Engineer: Which surface does this nanobody cover? Its target is a RelE/StbE family mRNA interferase toxin from a type II toxin-antitoxin system of Desulfuromonadia.

Target: MSFRIIWHKGALNDLKQLDKPVRGRIFEKVETYLSQNPASIGKPLKENLAGMFRYRYGDYRVIYVLDLTDQTMTILEVGHRRAVYRR

Starting nanobody: QVQLVESGGGSVQAGGSLRLSCAASGYISSFSILGWFRQAPGKEREGVAALIRKIDLEYYADSVKGRFTVSLDNAKNTVYLQMNSLKPEDTALYYCAAQAPGDVTSVDADGFDYWGQGTQVTVSA

The predicted pose of the binder on its target:
């Protein structure tokens, strides 16, 4: 049973900063894949912070919270992982 | 008061094309999402296509990808759904819908505030 996705405007603003092909792929992956089993596909953040989770997609990460009672997930953040290289 | 009026529905043979239009009485550019839904007899309403304006993105149901295209003409205050390669399974009442701006956004039907009355599309074998 899939979760209903709610995008916080902060997460949408984050997506807007990405190249359009990348934002489209992340949006679709969240809506069609992550939503199906978000507690298993993502990783919980440590210390039980209000049901917060992290999902990695390539060089990007998606931060979200789950409401198991309403079966909704709210996308809070989409960030590019720093591709620090060499140092 | 916002009104959405669909037009362009009709009957076509399988493989044919139709273009649906949705004219808005208010500023269509002020909505965060513009979407198309459909409902076949005896089935639940399902999302078909959405234009997520905040991120300049088109989103499609898997069943229509590559065949349907959503677009917006700001000058005409109208959103379109171009439907190509139509199949009998596409037969349904098609609705235009819009979501007002807010702190959150959703492509699920529950997130849409305004709805048109629907336009019938019938695809014969």

Analyst: It covers a strand, target R4 to H8, and the neighboring helical surface, including hydrophobic L12, L15 and F27. CDR3 follows the strand, while CDR2 lies against the helices. Nanobody numbering is sequential. All structures and binding effects here are predicted by a model, not measured in a laboratory.

Engineer: What does D103Y in CDR3 do?

Analyst: The predicted effect is strongly negative. Binder D103 meets target K9 through a salt bridge and a backbone hydrogen bond. With tyrosine, which removes the charge and adds a bulky ring, the nanobody cannot be placed reliably.

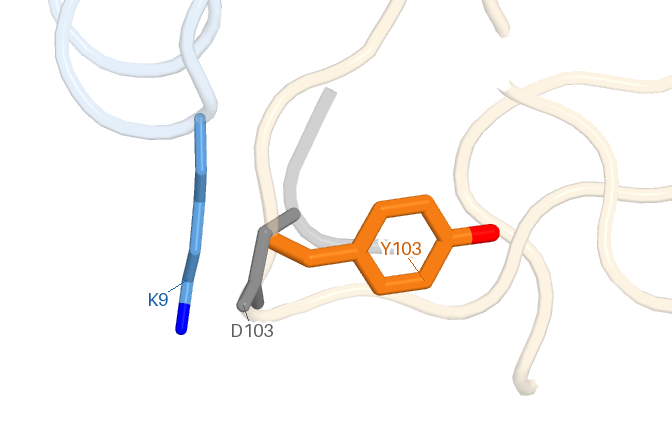
D103Y beside target K9, with the old side chain gray, the new one orange and target residues blue. Only one of the repeated predictions is pictured each time, with dashes for its possible hydrogen bonds; only those that persist from model to model count as bonds in the text.

Engineer: And G111S, in the same loop?

Analyst: It comes out far behind in the prediction. G111 has no consistent target contact, so contacts don't explain why the pose becomes uncertain. The loop may need glycine's backbone freedom.

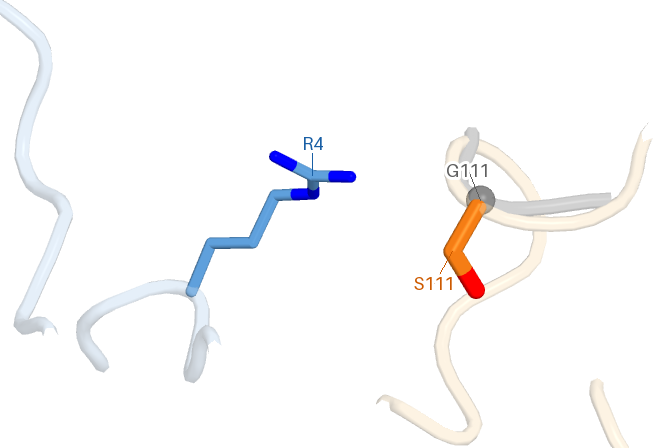
G111S overlaid on the earlier pose, with target R4.

Engineer: What about Y59F in CDR2 with T105Q in CDR3?

Analyst: The pair is predicted to destabilize the complex greatly. Y59 rests on target F27, E28 and E31, while T105 touches target L12 and bonds to the backbone of W7. No dependable pose remains, and either the lost hydroxyl or the longer polar glutamine could be responsible.

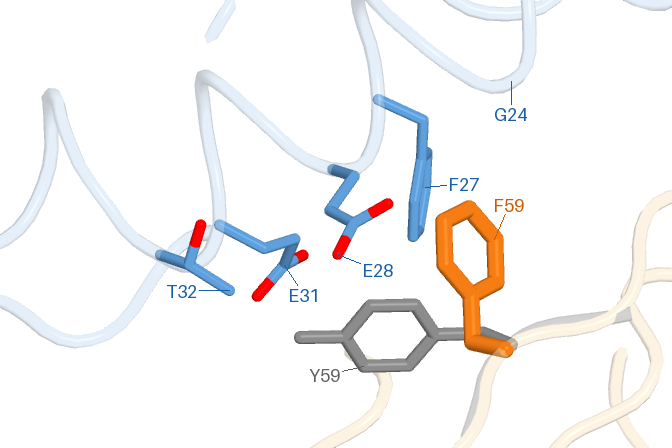
Y59F overlaid on the earlier pose, near target F27, E28 and E31.

Engineer: How do V107I and D110E fare in CDR3?

Analyst: The prediction is about level, so the start remains the running best. Isoleucine reaches target E31 as well as F27, and glutamate turns a glancing contact with target R4 into a salt bridge. Elsewhere, binder K54 gains a hydrogen bond to target N13, but binder E58 loses its salt bridge to K20, perhaps offsetting the gains.

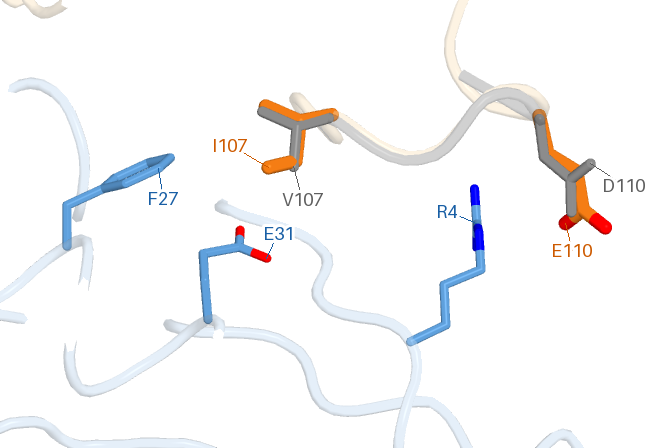
V107I and D110E with target R4, F27 and E31.

Engineer: And D56T with L57W in CDR2?

Analyst: The modelled interface deteriorates sharply. D56 forms a salt bridge with target K20, and L57 fits against target G24 and F27. The variant has no clear placement, possibly because the charge pair is gone or tryptophan crowds the helix.

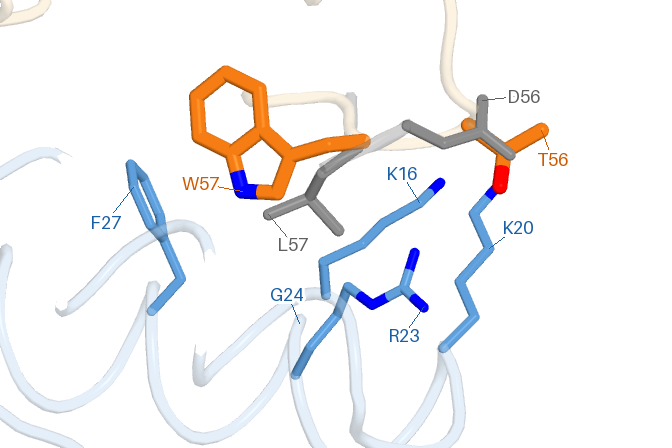
D56T and L57W overlaid on the earlier pose, near target K20, G24 and F27.

Engineer: What happens with K54V in CDR2 and V104T in CDR3?

Analyst: This variant comes out ahead in the prediction and becomes the running best. K54 leans on target L12, whereas valine only grazes L12 and K16. Threonine, shaped much like valine, keeps the contact with target I6. Binder E58 loses its salt bridge to target K20. These contacts don't explain the gain, and neither swap can take sole credit.

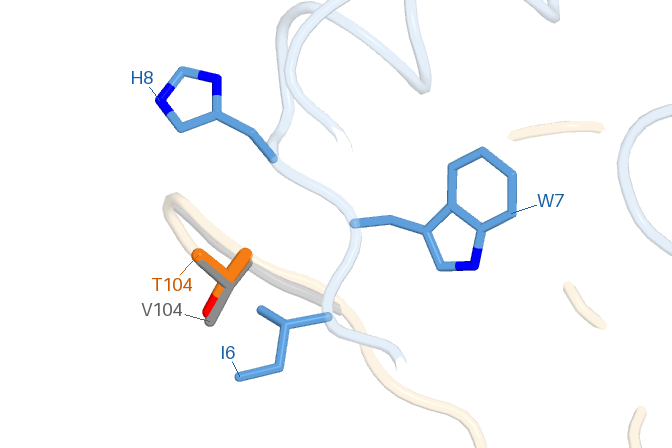
V104T beside target I6, W7 and H8.

Engineer: From there, what about D103H with D110E?

Analyst: The predicted effect is heavily negative. In the running best, D103 and D110 form salt bridges with target K9 and R4 respectively; the variant's pose is unreliable. Histidine echoes the earlier tyrosine, suggesting that rings suit position 103 poorly, though it isn't isolated here.

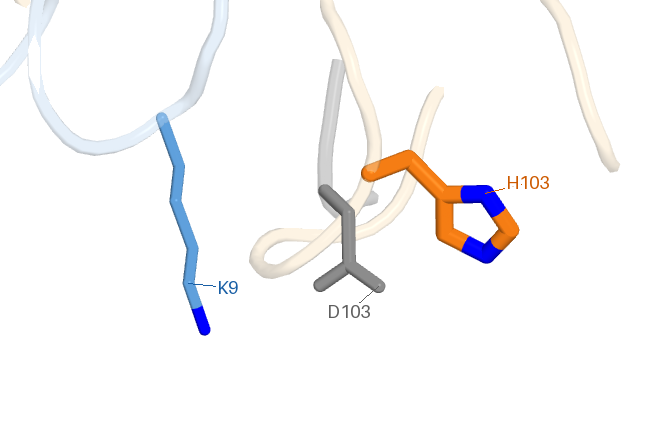
D103H beside target K9.

Engineer: And L57N with T105G?

Analyst: They fall far behind in the prediction, without a trustworthy pose. Asparagine puts a polar amide where leucine covers target G24 and F27. Glycine removes the side chain touching target L12 and may loosen the backbone paired with W7.

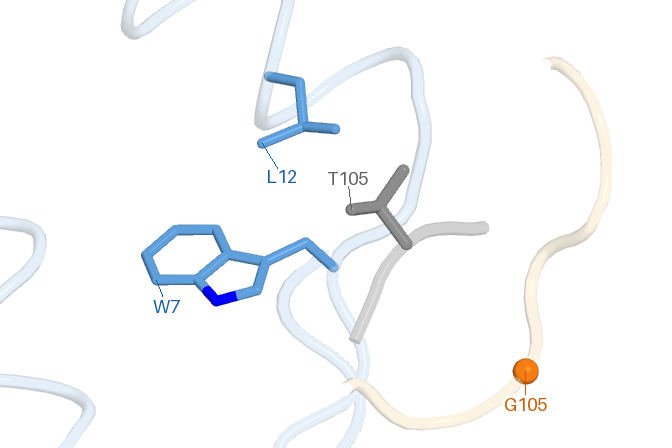
T105G overlaid on the earlier pose, with target W7 and L12.

Engineer: What do I55G in CDR2 and V107R in CDR3 do?

Analyst: They are predicted to destabilize the complex severely, leaving its arrangement unresolved. I55 nestles among target L12, L15 and F27, so glycine would leave a hydrophobic gap. Arginine also brings a long, charged chain to where V107 skims target F27 and E31.

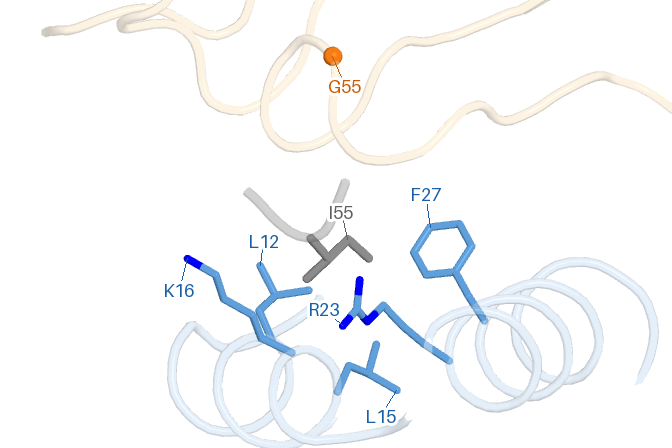
I55G overlaid on the earlier pose, among target L12, L15 and F27.

Engineer: How about S106W with D108A in CDR3?

Analyst: The modelled interface deteriorates badly. S106 hydrogen-bonds to the backbone of target I5, and tryptophan trades that bond for contact with I6. Position 108 still touches target R4 as alanine, so the lost bond or added bulk at 106 seems the likelier cause.

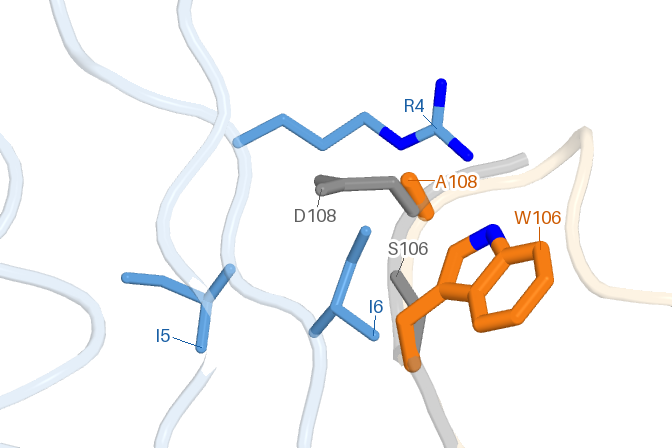
S106W and D108A along target R4, I5 and I6.

Engineer: And G102W with T104I, also in CDR3?

Analyst: That variant comes out far behind in the prediction and has no settled placement. G102 just brushes target K9, and T104 lies against target I6. Both swaps add bulk, which this stretch of loop may not accommodate.

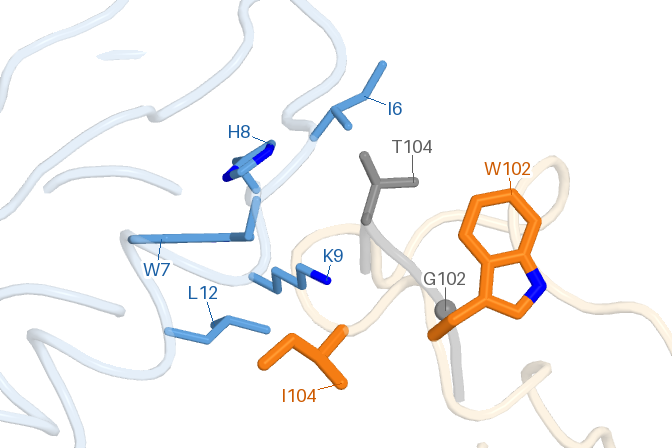
G102W and T104I overlaid on the earlier pose, near target I6, H8 and K9.

Engineer: What does L57H do alone?

Analyst: The predicted effect is roughly neutral, so leucine stays. Histidine keeps the contacts with target G24 and F27 and adds a hydrogen bond to E28. Neighboring binder D56 now rests against target K20 but loses its backbone hydrogen bond there, so the changes may cancel.

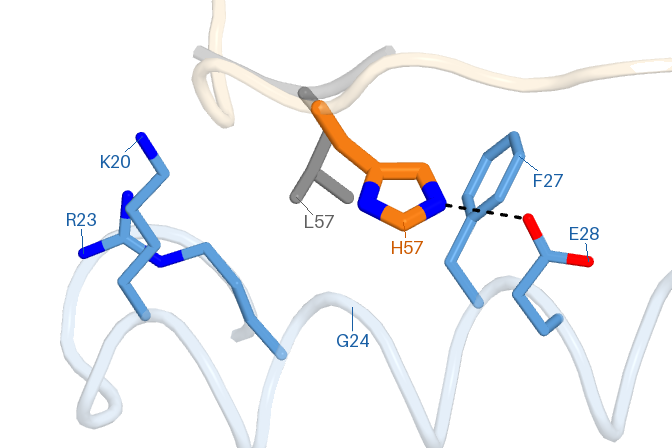
L57H beside target G24, F27 and E28.

Engineer: And I55V with D56V?

Analyst: The predicted effect is strongly negative, and the pose is in doubt. Valine at 55 offers less to fill the space among target L12, L15 and F27, while valine at 56 cannot form the salt bridge to target K20. Either loss could matter.

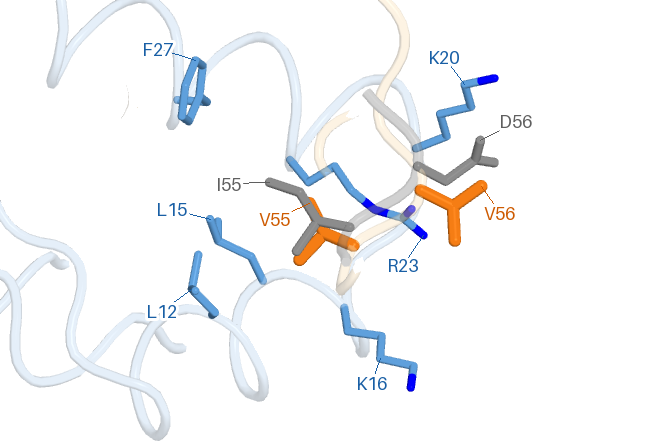
I55V and D56V with target L12, L15, K20 and F27.

Engineer: What about D108A by itself?

Analyst: The modelled interface holds about steady, and the swap isn't kept. Alanine still touches target R4, and binder D110 now leans on that arginine too. This points to S106W as the damaging swap in the earlier pair.

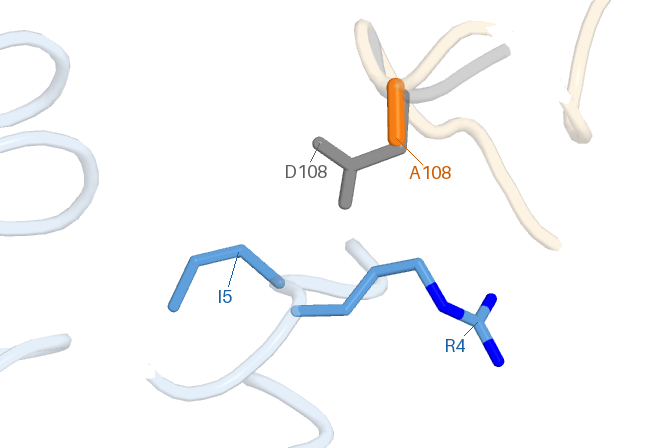
D108A beside target R4 and I5.

Engineer: How does V107I fare with D110S?

Analyst: The modelled interface improves, and both swaps join the running best. Isoleucine sits against target F27 and E31, which valine only skims, while serine replaces the salt bridge to target R4 with a hydrogen bond. Fuller packing may help, but V107I with D110E is neutral on the starting design, so the credit stays with the pair.

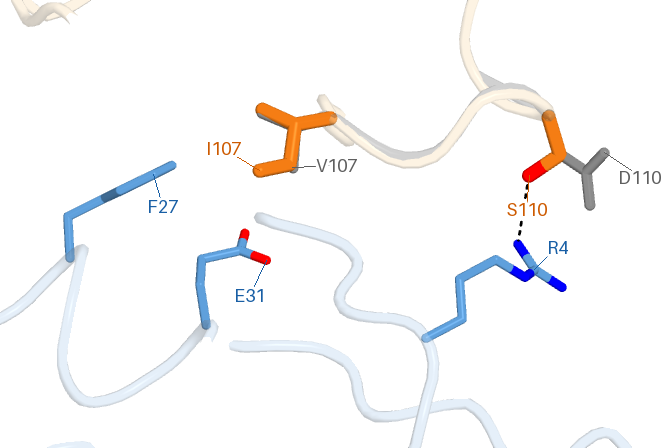
V107I and D110S with target R4, F27 and E31.

Engineer: And T105I?

Analyst: It is predicted to stabilize the complex and is carried forward. Isoleucine keeps the backbone bond to target W7 and the contact with L12, and now presses against W7 as well. Binder T104 gains contact with target H8, while binder Y59 loses touch with T32. A branched hydrophobic side chain plausibly suits this nonpolar spot better than threonine's hydroxyl.

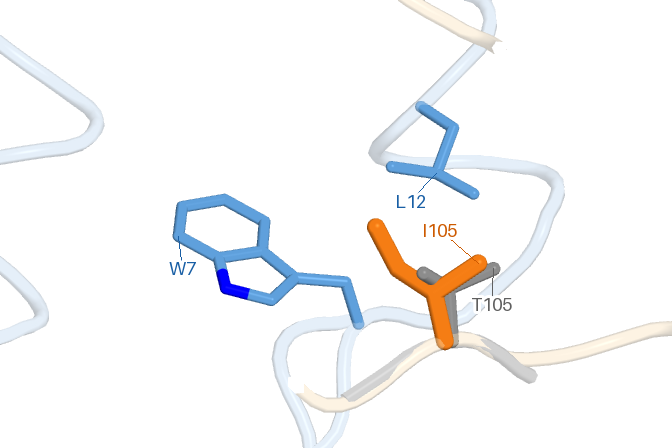
T105I beside target W7 and L12.

Engineer: What does D103N do?

Analyst: It comes out about even in the prediction, so aspartate stays. In this running best, D103 holds target K9 only through the backbone, and asparagine does the same. Given the tyrosine and histidine variants, size may matter more here than charge.

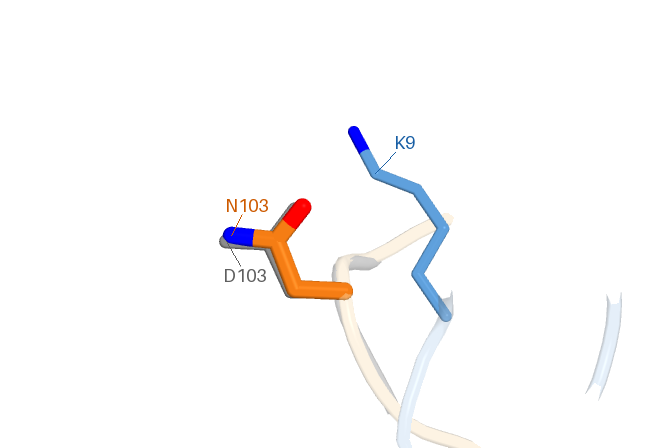
D103N beside target K9.

Engineer: Which design is best overall?

Analyst: The one carrying K54V, V104T, T105I, V107I and D110S. It comes out far ahead of the start in the prediction, with a confidently modelled interface.

Its sequence: QVQLVESGGGSVQAGGSLRLSCAASGYISSFSILGWFRQAPGKEREGVAALIRVIDLEYYADSVKGRFTVSLDNAKNTVYLQMNSLKPEDTALYYCAAQAPGDTISIDASGFDYWGQGTQVTVSA

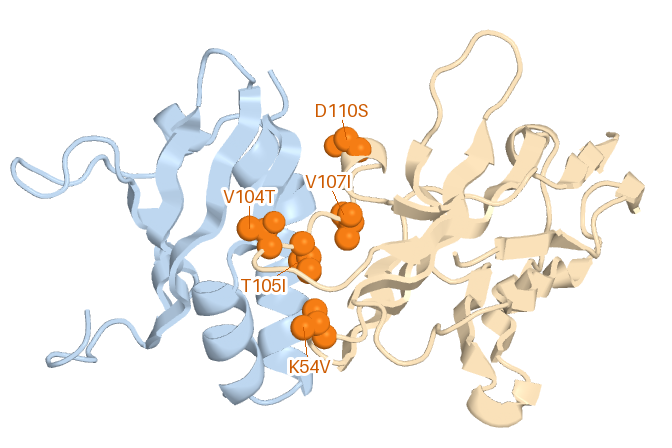
The whole final complex, with the target pale blue, the binder pale orange and side chains that differ from the start as orange spheres.

Engineer: So what does this target want from a binder?

Analyst: Along the strand, the predictions favor a CDR3 whose backbone bonds to target W7 and K9. They favor compact aspartate or asparagine at binder 103, serine at 106 to reach the backbone of target I5, and isoleucine at 105, the one gain traced to a single swap. Isoleucine at 107 covers target F27, though it comes out ahead only in a pair, as do binder V54, T104 and S110. Negative charge looks optional at 108 and 110.

On the helices, the favored CDR2 keeps I52, I55, L57 and Y59 around target F27, with histidine tolerated at 57 and binder D56 paired with target K20. The predictions argue against large rings at 103 or 106 and against serine at 111. More tentatively, since those swaps come in pairs, they discourage shrinking I55, neutralizing D56, or adding bulk at 102 and 104.